Mutating a minibinder against a Streptomycetaceae recombinase

The target is a recombinase family protein from Streptomycetaceae, possibly a single domain of it.

Target sequence: MTTRPLAFIYDRHATEDTTVLEMRLKACAKYVSAQGWGFGGWWVDKGDDALTDDRRPAFDILLHTLQATSADHPRVCLVHDFERLSRDDQARRIFTRRILLTGGWGETTRGETTKPGDNKRGLLTTPRAGA

Starting binder: SPMTVDEILDEIISLLMKLINLSPKKFLSIPPFSAAPDSKEEREFLEKAIEEAEEWLKKREESEETKIIKRLIELGRQLLKLQ

This is the structural model for those sequences.
Amino acid sequence: MTTRPLAFIYDRHATEDTTVLEMRLKACAKYVSAQGWGFGGWWVDKGDDALTDDRRPAFDILLHTLQATSADHPRVCLVHDFERLSRDDQARRIFTRRILLTGGWGETTRGETTKPGDNKRGLLTTPRAGA
Amino acid sequence: SPMTVDEILDEIISLLMKLINLSPKKFLSIPPFSAAPDSKEEREFLEKAIEEAEEWLKKREESEETKIIKRLIELGRQLLKLQ
């Protein structure tokens, strides 16, 4: 038996050229592997839904999935960077708060988290590498 | 020879890119996979995702989108066979 976190990868993309999106999703997959985590899947908001803070149907379903996962199982919303949630500081705080309310936490491929210490507390625990 | 986990994940991501260009927004919410499940709970999660994708297919006529979903299901089943 293991309690390794399940990683639920989120991104958003407004254009038809998916080169950068593919790079970011591959970076997320490599991060999950490096951490020894399980993969929970990928959710991507596209087009107009990627451009607003008001409607994020894929993110909303990711949150429902986190909430429906057993409370005993650690769950992380993994993004390449927190701007994938929103470029607006206030909206990013709302999105990260919504993640925390599910019992999961947010994390980036640079190791930034919404939790302190280990992944079971709420504070950033890893400084940004050279960012 | 059998695909490695890395090869399966690469193909899954490539198929996801095709879906982004083909699919309506609602389909991007179907999480078909956890790679290389390591526990009974992780295996059950992937099995449930595959079952949901198969149920989705029963409601649809064949299309390029459904062919991609069928391939994702096959890749998910390959992940289940890995140790």

All structures and binding effects described here were predicted by computer, and none was measured in a lab.

The first variant combined I20A and E42D, and it was expected to be a much weaker binder than the starting design, which remained the reference. Originally, I20 made a backbone hydrogen bond to target K46, while E42 formed a salt bridge with target R4 and lay against target L6. The variant could not be placed on the target with confidence, so its contacts are unknown, and neither shortened side chain can be singled out.

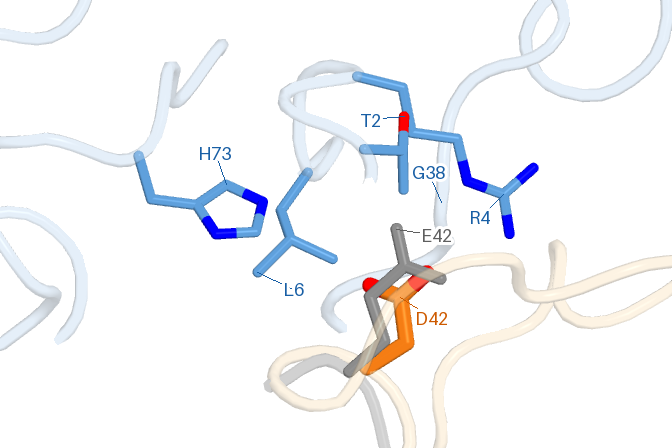
E42D overlaid on the earlier pose near target R4, L6 and H73, with the old side chain gray, the new one orange and target residues blue. Dashes in these pictures mark polar contacts in a single prediction; a bond that most other predictions lack is treated as absent in the text.

With F27Y, the modelled interaction got stronger. F27, on the binder's strand, had no consistent contact with the target, whereas Y27 rested against target P57, A58 and I61. Binder I30 also gained a backbone hydrogen bond with target W42, though binder K26 came near the like-charged target R55. Tyrosine may suit this patch because its ring can cover nonpolar surface while its hydroxyl tolerates water. This variant became the reference.

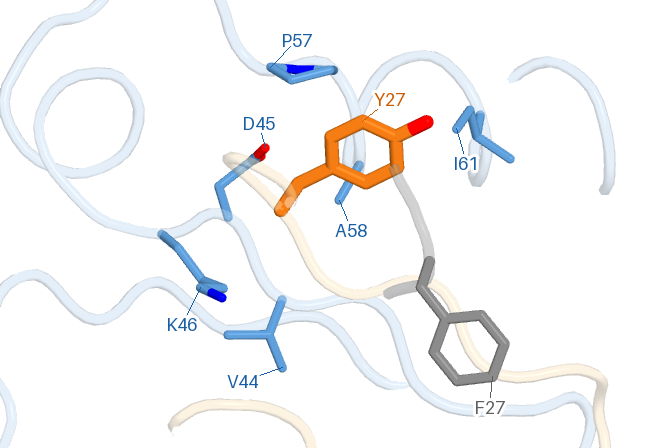
F27Y, with the old binder overlaid on the new pose, near target P57, A58 and I61.

I30Y was computed to be unfavorable and was dropped. The backbone hydrogen bond between I30 and target W42 disappeared, and the tyrosine only grazed that residue. Isoleucine's branched side chain favors an extended backbone, so it may have held the strand in place better than the bulky ring did.

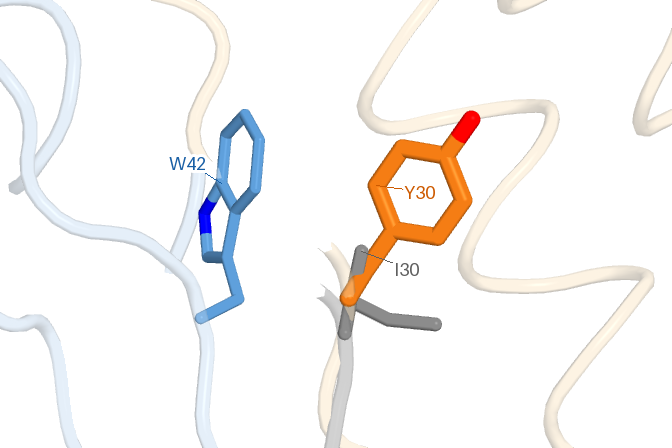
I30Y beside target W42.

S34G and D38E together gave a variant expected to be a stronger binder. Both lie in the loop after the binder's strand. Position 34 stayed at the fringe of target F39, and E38 kept the salt bridge that D38 had made with target R4. Binder F33 gained a backbone hydrogen bond to target W42, while binder F45 left target F8. A more flexible glycine or a longer acid could have let the loop settle, but their effects cannot be separated. Both were carried into the new reference.

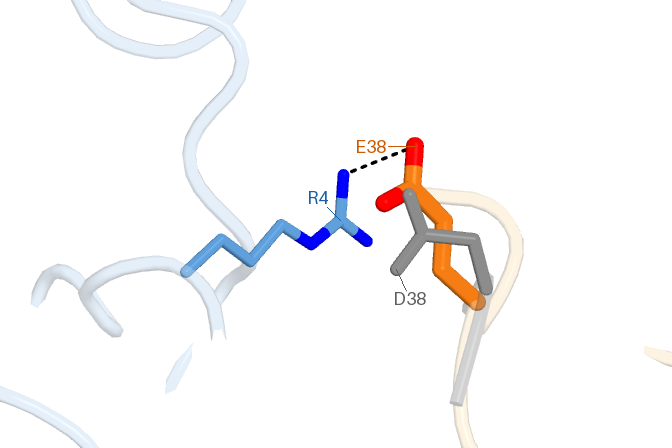
D38E beside target R4.

The modelled interaction got weaker with D10Y, which was not kept. In the binder's first helix, D10 had hardly reached target K26, and the tyrosine made fuller contact with it. However, binder S23 and K25 lost their backbone hydrogen bonds to target K46. Those losses, or the removal of a negative charge near a lysine, may have outweighed the added contact.

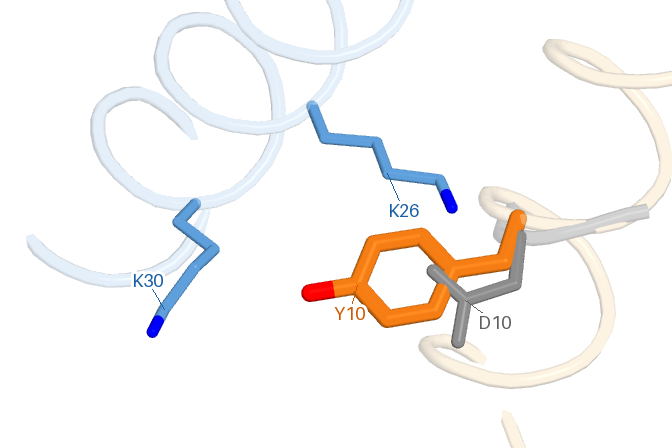
D10Y near target K26 and K30.

Pairing L16Y with L28Y was computed to be strongly unfavorable, and the reference stayed as it was. Y16 still leaned on target W42, as the leucine had. Y28, however, lost the backbone hydrogen bond that L28 made with target V44, and the bonds from binder S23 and K25 to target K46 went too. The larger rings together seem to have loosened the strand and the loop leading into it.

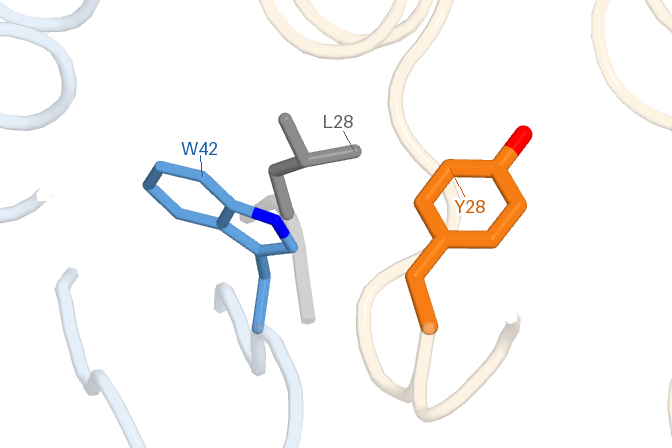
L28Y near target W42, with the old binder overlaid on the new pose.

L28W was expected to make a weaker binder and was set aside. The backbone bond to target V44 survived, but binder K25 lost its bond to target K46, and binder L9 and M17 slipped off target F39 and T18, respectively. The tryptophan added no contact of its own, and its bulk may have nudged the binder out of position.

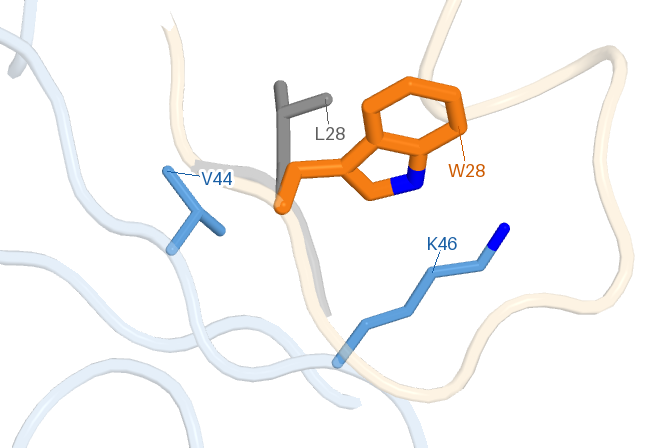
L28W near target V44 and K46.

L28Y by itself also weakened the modelled interaction and was discarded. As with tryptophan, the bond to target V44 held while binder K25 lost its hold on target K46, which suggests that this position prefers leucine to a large ring. The penalty was smaller than in the double mutant, so L16Y probably contributed there.

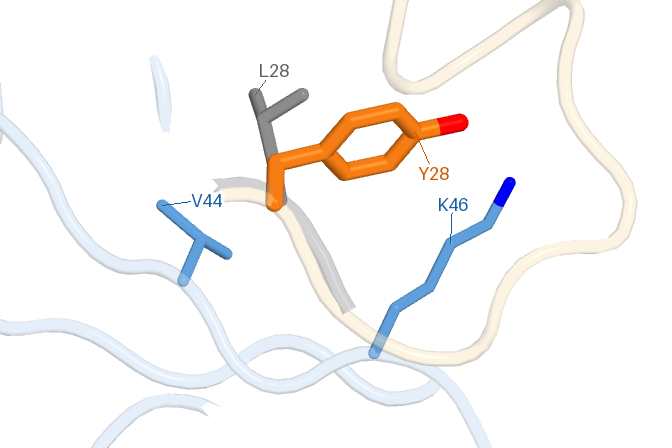
L28Y near target V44 and K46.

Next, E42L was computed to be highly unfavorable, leaving the reference unchanged. From the binder's second helix, E42 had formed a salt bridge with target R4 and touched target L6 and H73. Leucine retained only the L6 contact. It can stand in for the nonpolar stem of glutamate but cannot pair with arginine, so the missing charge is the likely cause.

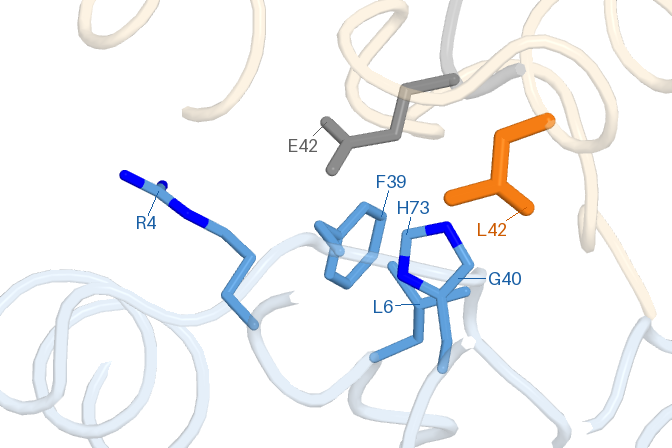
E42L near target R4, L6 and H73.

The F33H variant was expected to be a stronger binder. Both the old and new residues hydrogen-bonded to target W42 through the backbone. Elsewhere, binder K26 gained contact with target D49, while binder I13, M17 and P32 each gave up some packing. These changes do not clearly explain the gain, although a smaller, more polar ring may suit a loop position whose side chain is not against the target. H33 joined the reference.

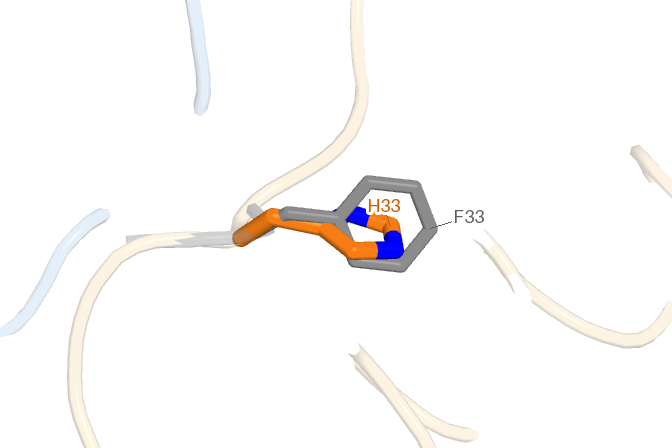
F33H, with no target residue close enough to be drawn.

A35G left the modelled interaction essentially unchanged and was not adopted. The methyl group of A35 had sat against target F39, and glycine scarcely reached it. That small loop contact apparently mattered little.

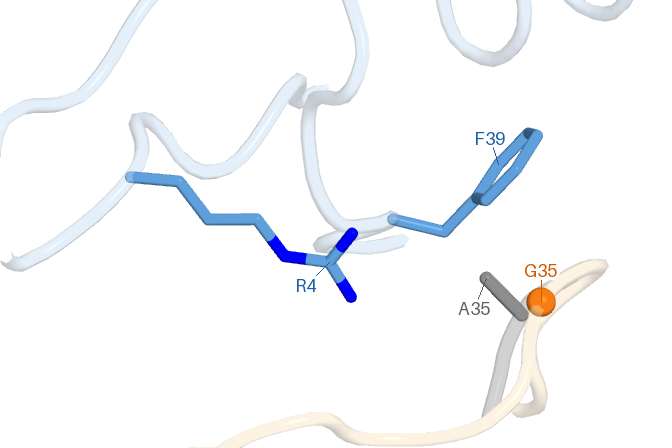
A35G near target R4 and F39.

A variant with L9M and A36D was expected to be a far weaker binder and was rejected. M9 kept the leucine's contacts with target F39 and W42 but not with target A29. D36 lost the backbone hydrogen bond that A36 had made to target R4, despite carrying a charge opposite to the arginine's. Binder H33 also lost its bond to target W42. Either mutation could have been responsible.

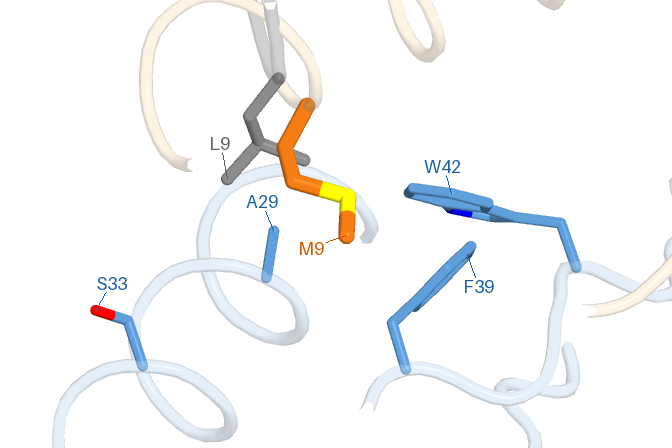
L9M near target A29, S33, F39 and W42.

H33W was computed to be unfavorable, so histidine stayed. The backbone bond to target W42 persisted, and the contact between binder K26 and target D49 that had arrived with F33H vanished. Histidine's advantage over both phenylalanine and tryptophan fits a preference for a small polar ring, though any such effect appears indirect.

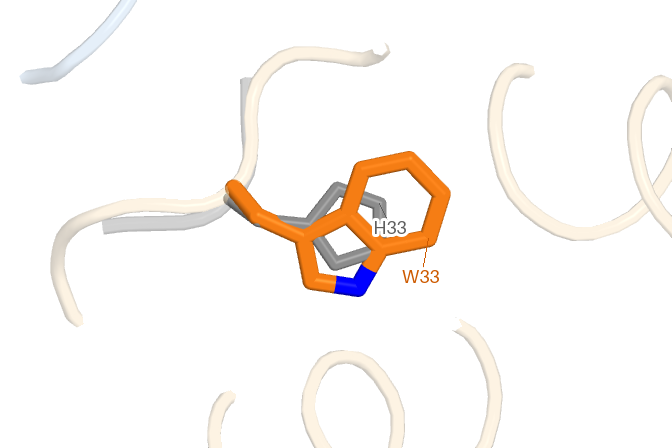
H33W, with no target residue close enough to be drawn.

With E42F, the modelled interaction became much weaker, and glutamate was retained. Phenylalanine lost the salt bridge to target R4 and found no lasting contact of its own. The binder shifted, and its I20, S23 and K25 all lost their backbone bonds to target K46. As with E42L, removing the acid seems to have removed an anchor.

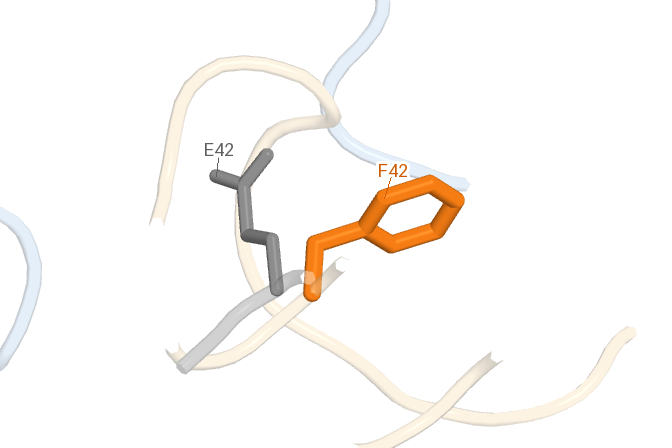
E42F, with the old binder overlaid on the new pose and no target residue close enough to be drawn.

G34V was expected to produce a much weaker binder and was not carried forward. Valine pressed against target F39, which glycine had only brushed. At the same time, binder L9 lost contact with target F39, and binder H33 lost its bond to target W42. A branched side chain probably crowded this spot or restricted the bend of the loop.

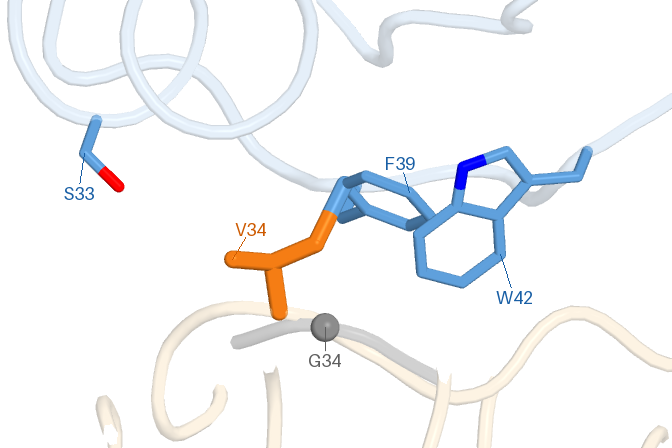
G34V near target S33, F39 and W42.

Together, K25N and A35H were computed to be very unfavorable, and neither was kept. N25 no longer made the backbone bond from K25 to target K46. H35 touched target S33 as well as the F39 that alanine had reached, but binder H33 again lost its bond to target W42. The loops on both sides of the strand were disturbed, so the cost cannot be assigned to one mutation.

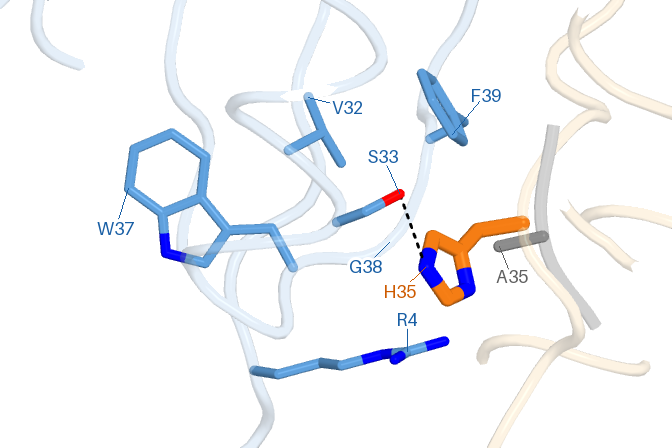
A35H near target R4, S33 and F39.

K26S made the modelled interaction far weaker and did not replace the reference. Serine preserved the backbone bond with target K46 and the contact with target D49, but lost the lysine's salt bridge to target D48. With little else changed, a long, positively charged side chain appears important beside these aspartates.

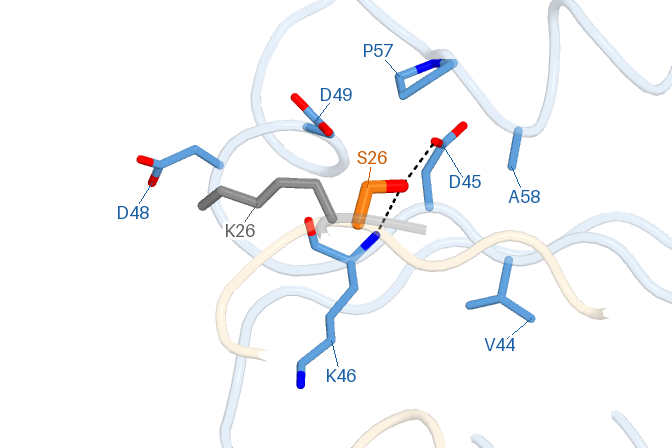
K26S near target K46, D48 and D49.

The best design carried F27Y, F33H, S34G and D38E. It had a confidently predicted interface and was expected to be a much stronger binder than the starting design.

Final binder: SPMTVDEILDEIISLLMKLINLSPKKYLSIPPHGAAPESKEEREFLEKAIEEAEEWLKKREESEETKIIKRLIELGRQLLKLQ

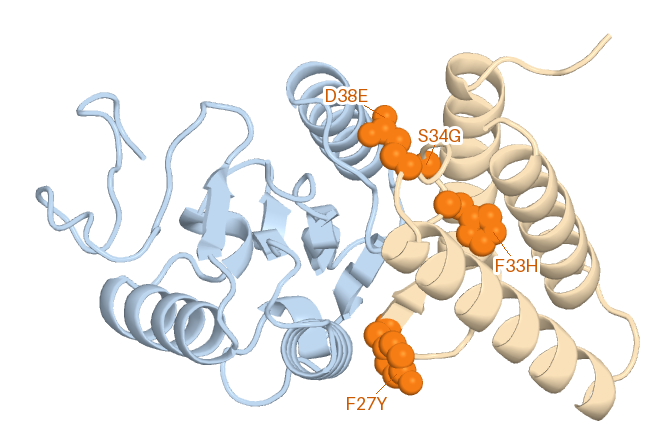
The final complex, with the target pale blue, the binder pale orange and the side chains that differ from the start shown as orange spheres.

For this target, the predictions favor a binder that runs its backbone along the exposed strand from W42 to K46, hydrogen-bonding through binder positions 20, 23, 25, 26, 28, 30 and 33. Leucine at 28, isoleucine at 30 and histidine at 33 were preferred there, with tyrosine at 27 covering target P57, A58 and I61. The binder's first helix supplied nonpolar side chains, with L9, I12, I13 and L16 gathered around target W42 and M17 against target L21 and E22.

The predictions also favor complementary charges at both ends: binder K26 for target D48, and binder E42, accompanied by E38, for target R4. They argue against removing the charge at 26 or 42, putting a branched residue in place of the glycine at 34, or introducing large rings at binder positions 10, 28, 30 and 33. Extra side-chain contact generally did not pay when backbone hydrogen bonds were lost along with it.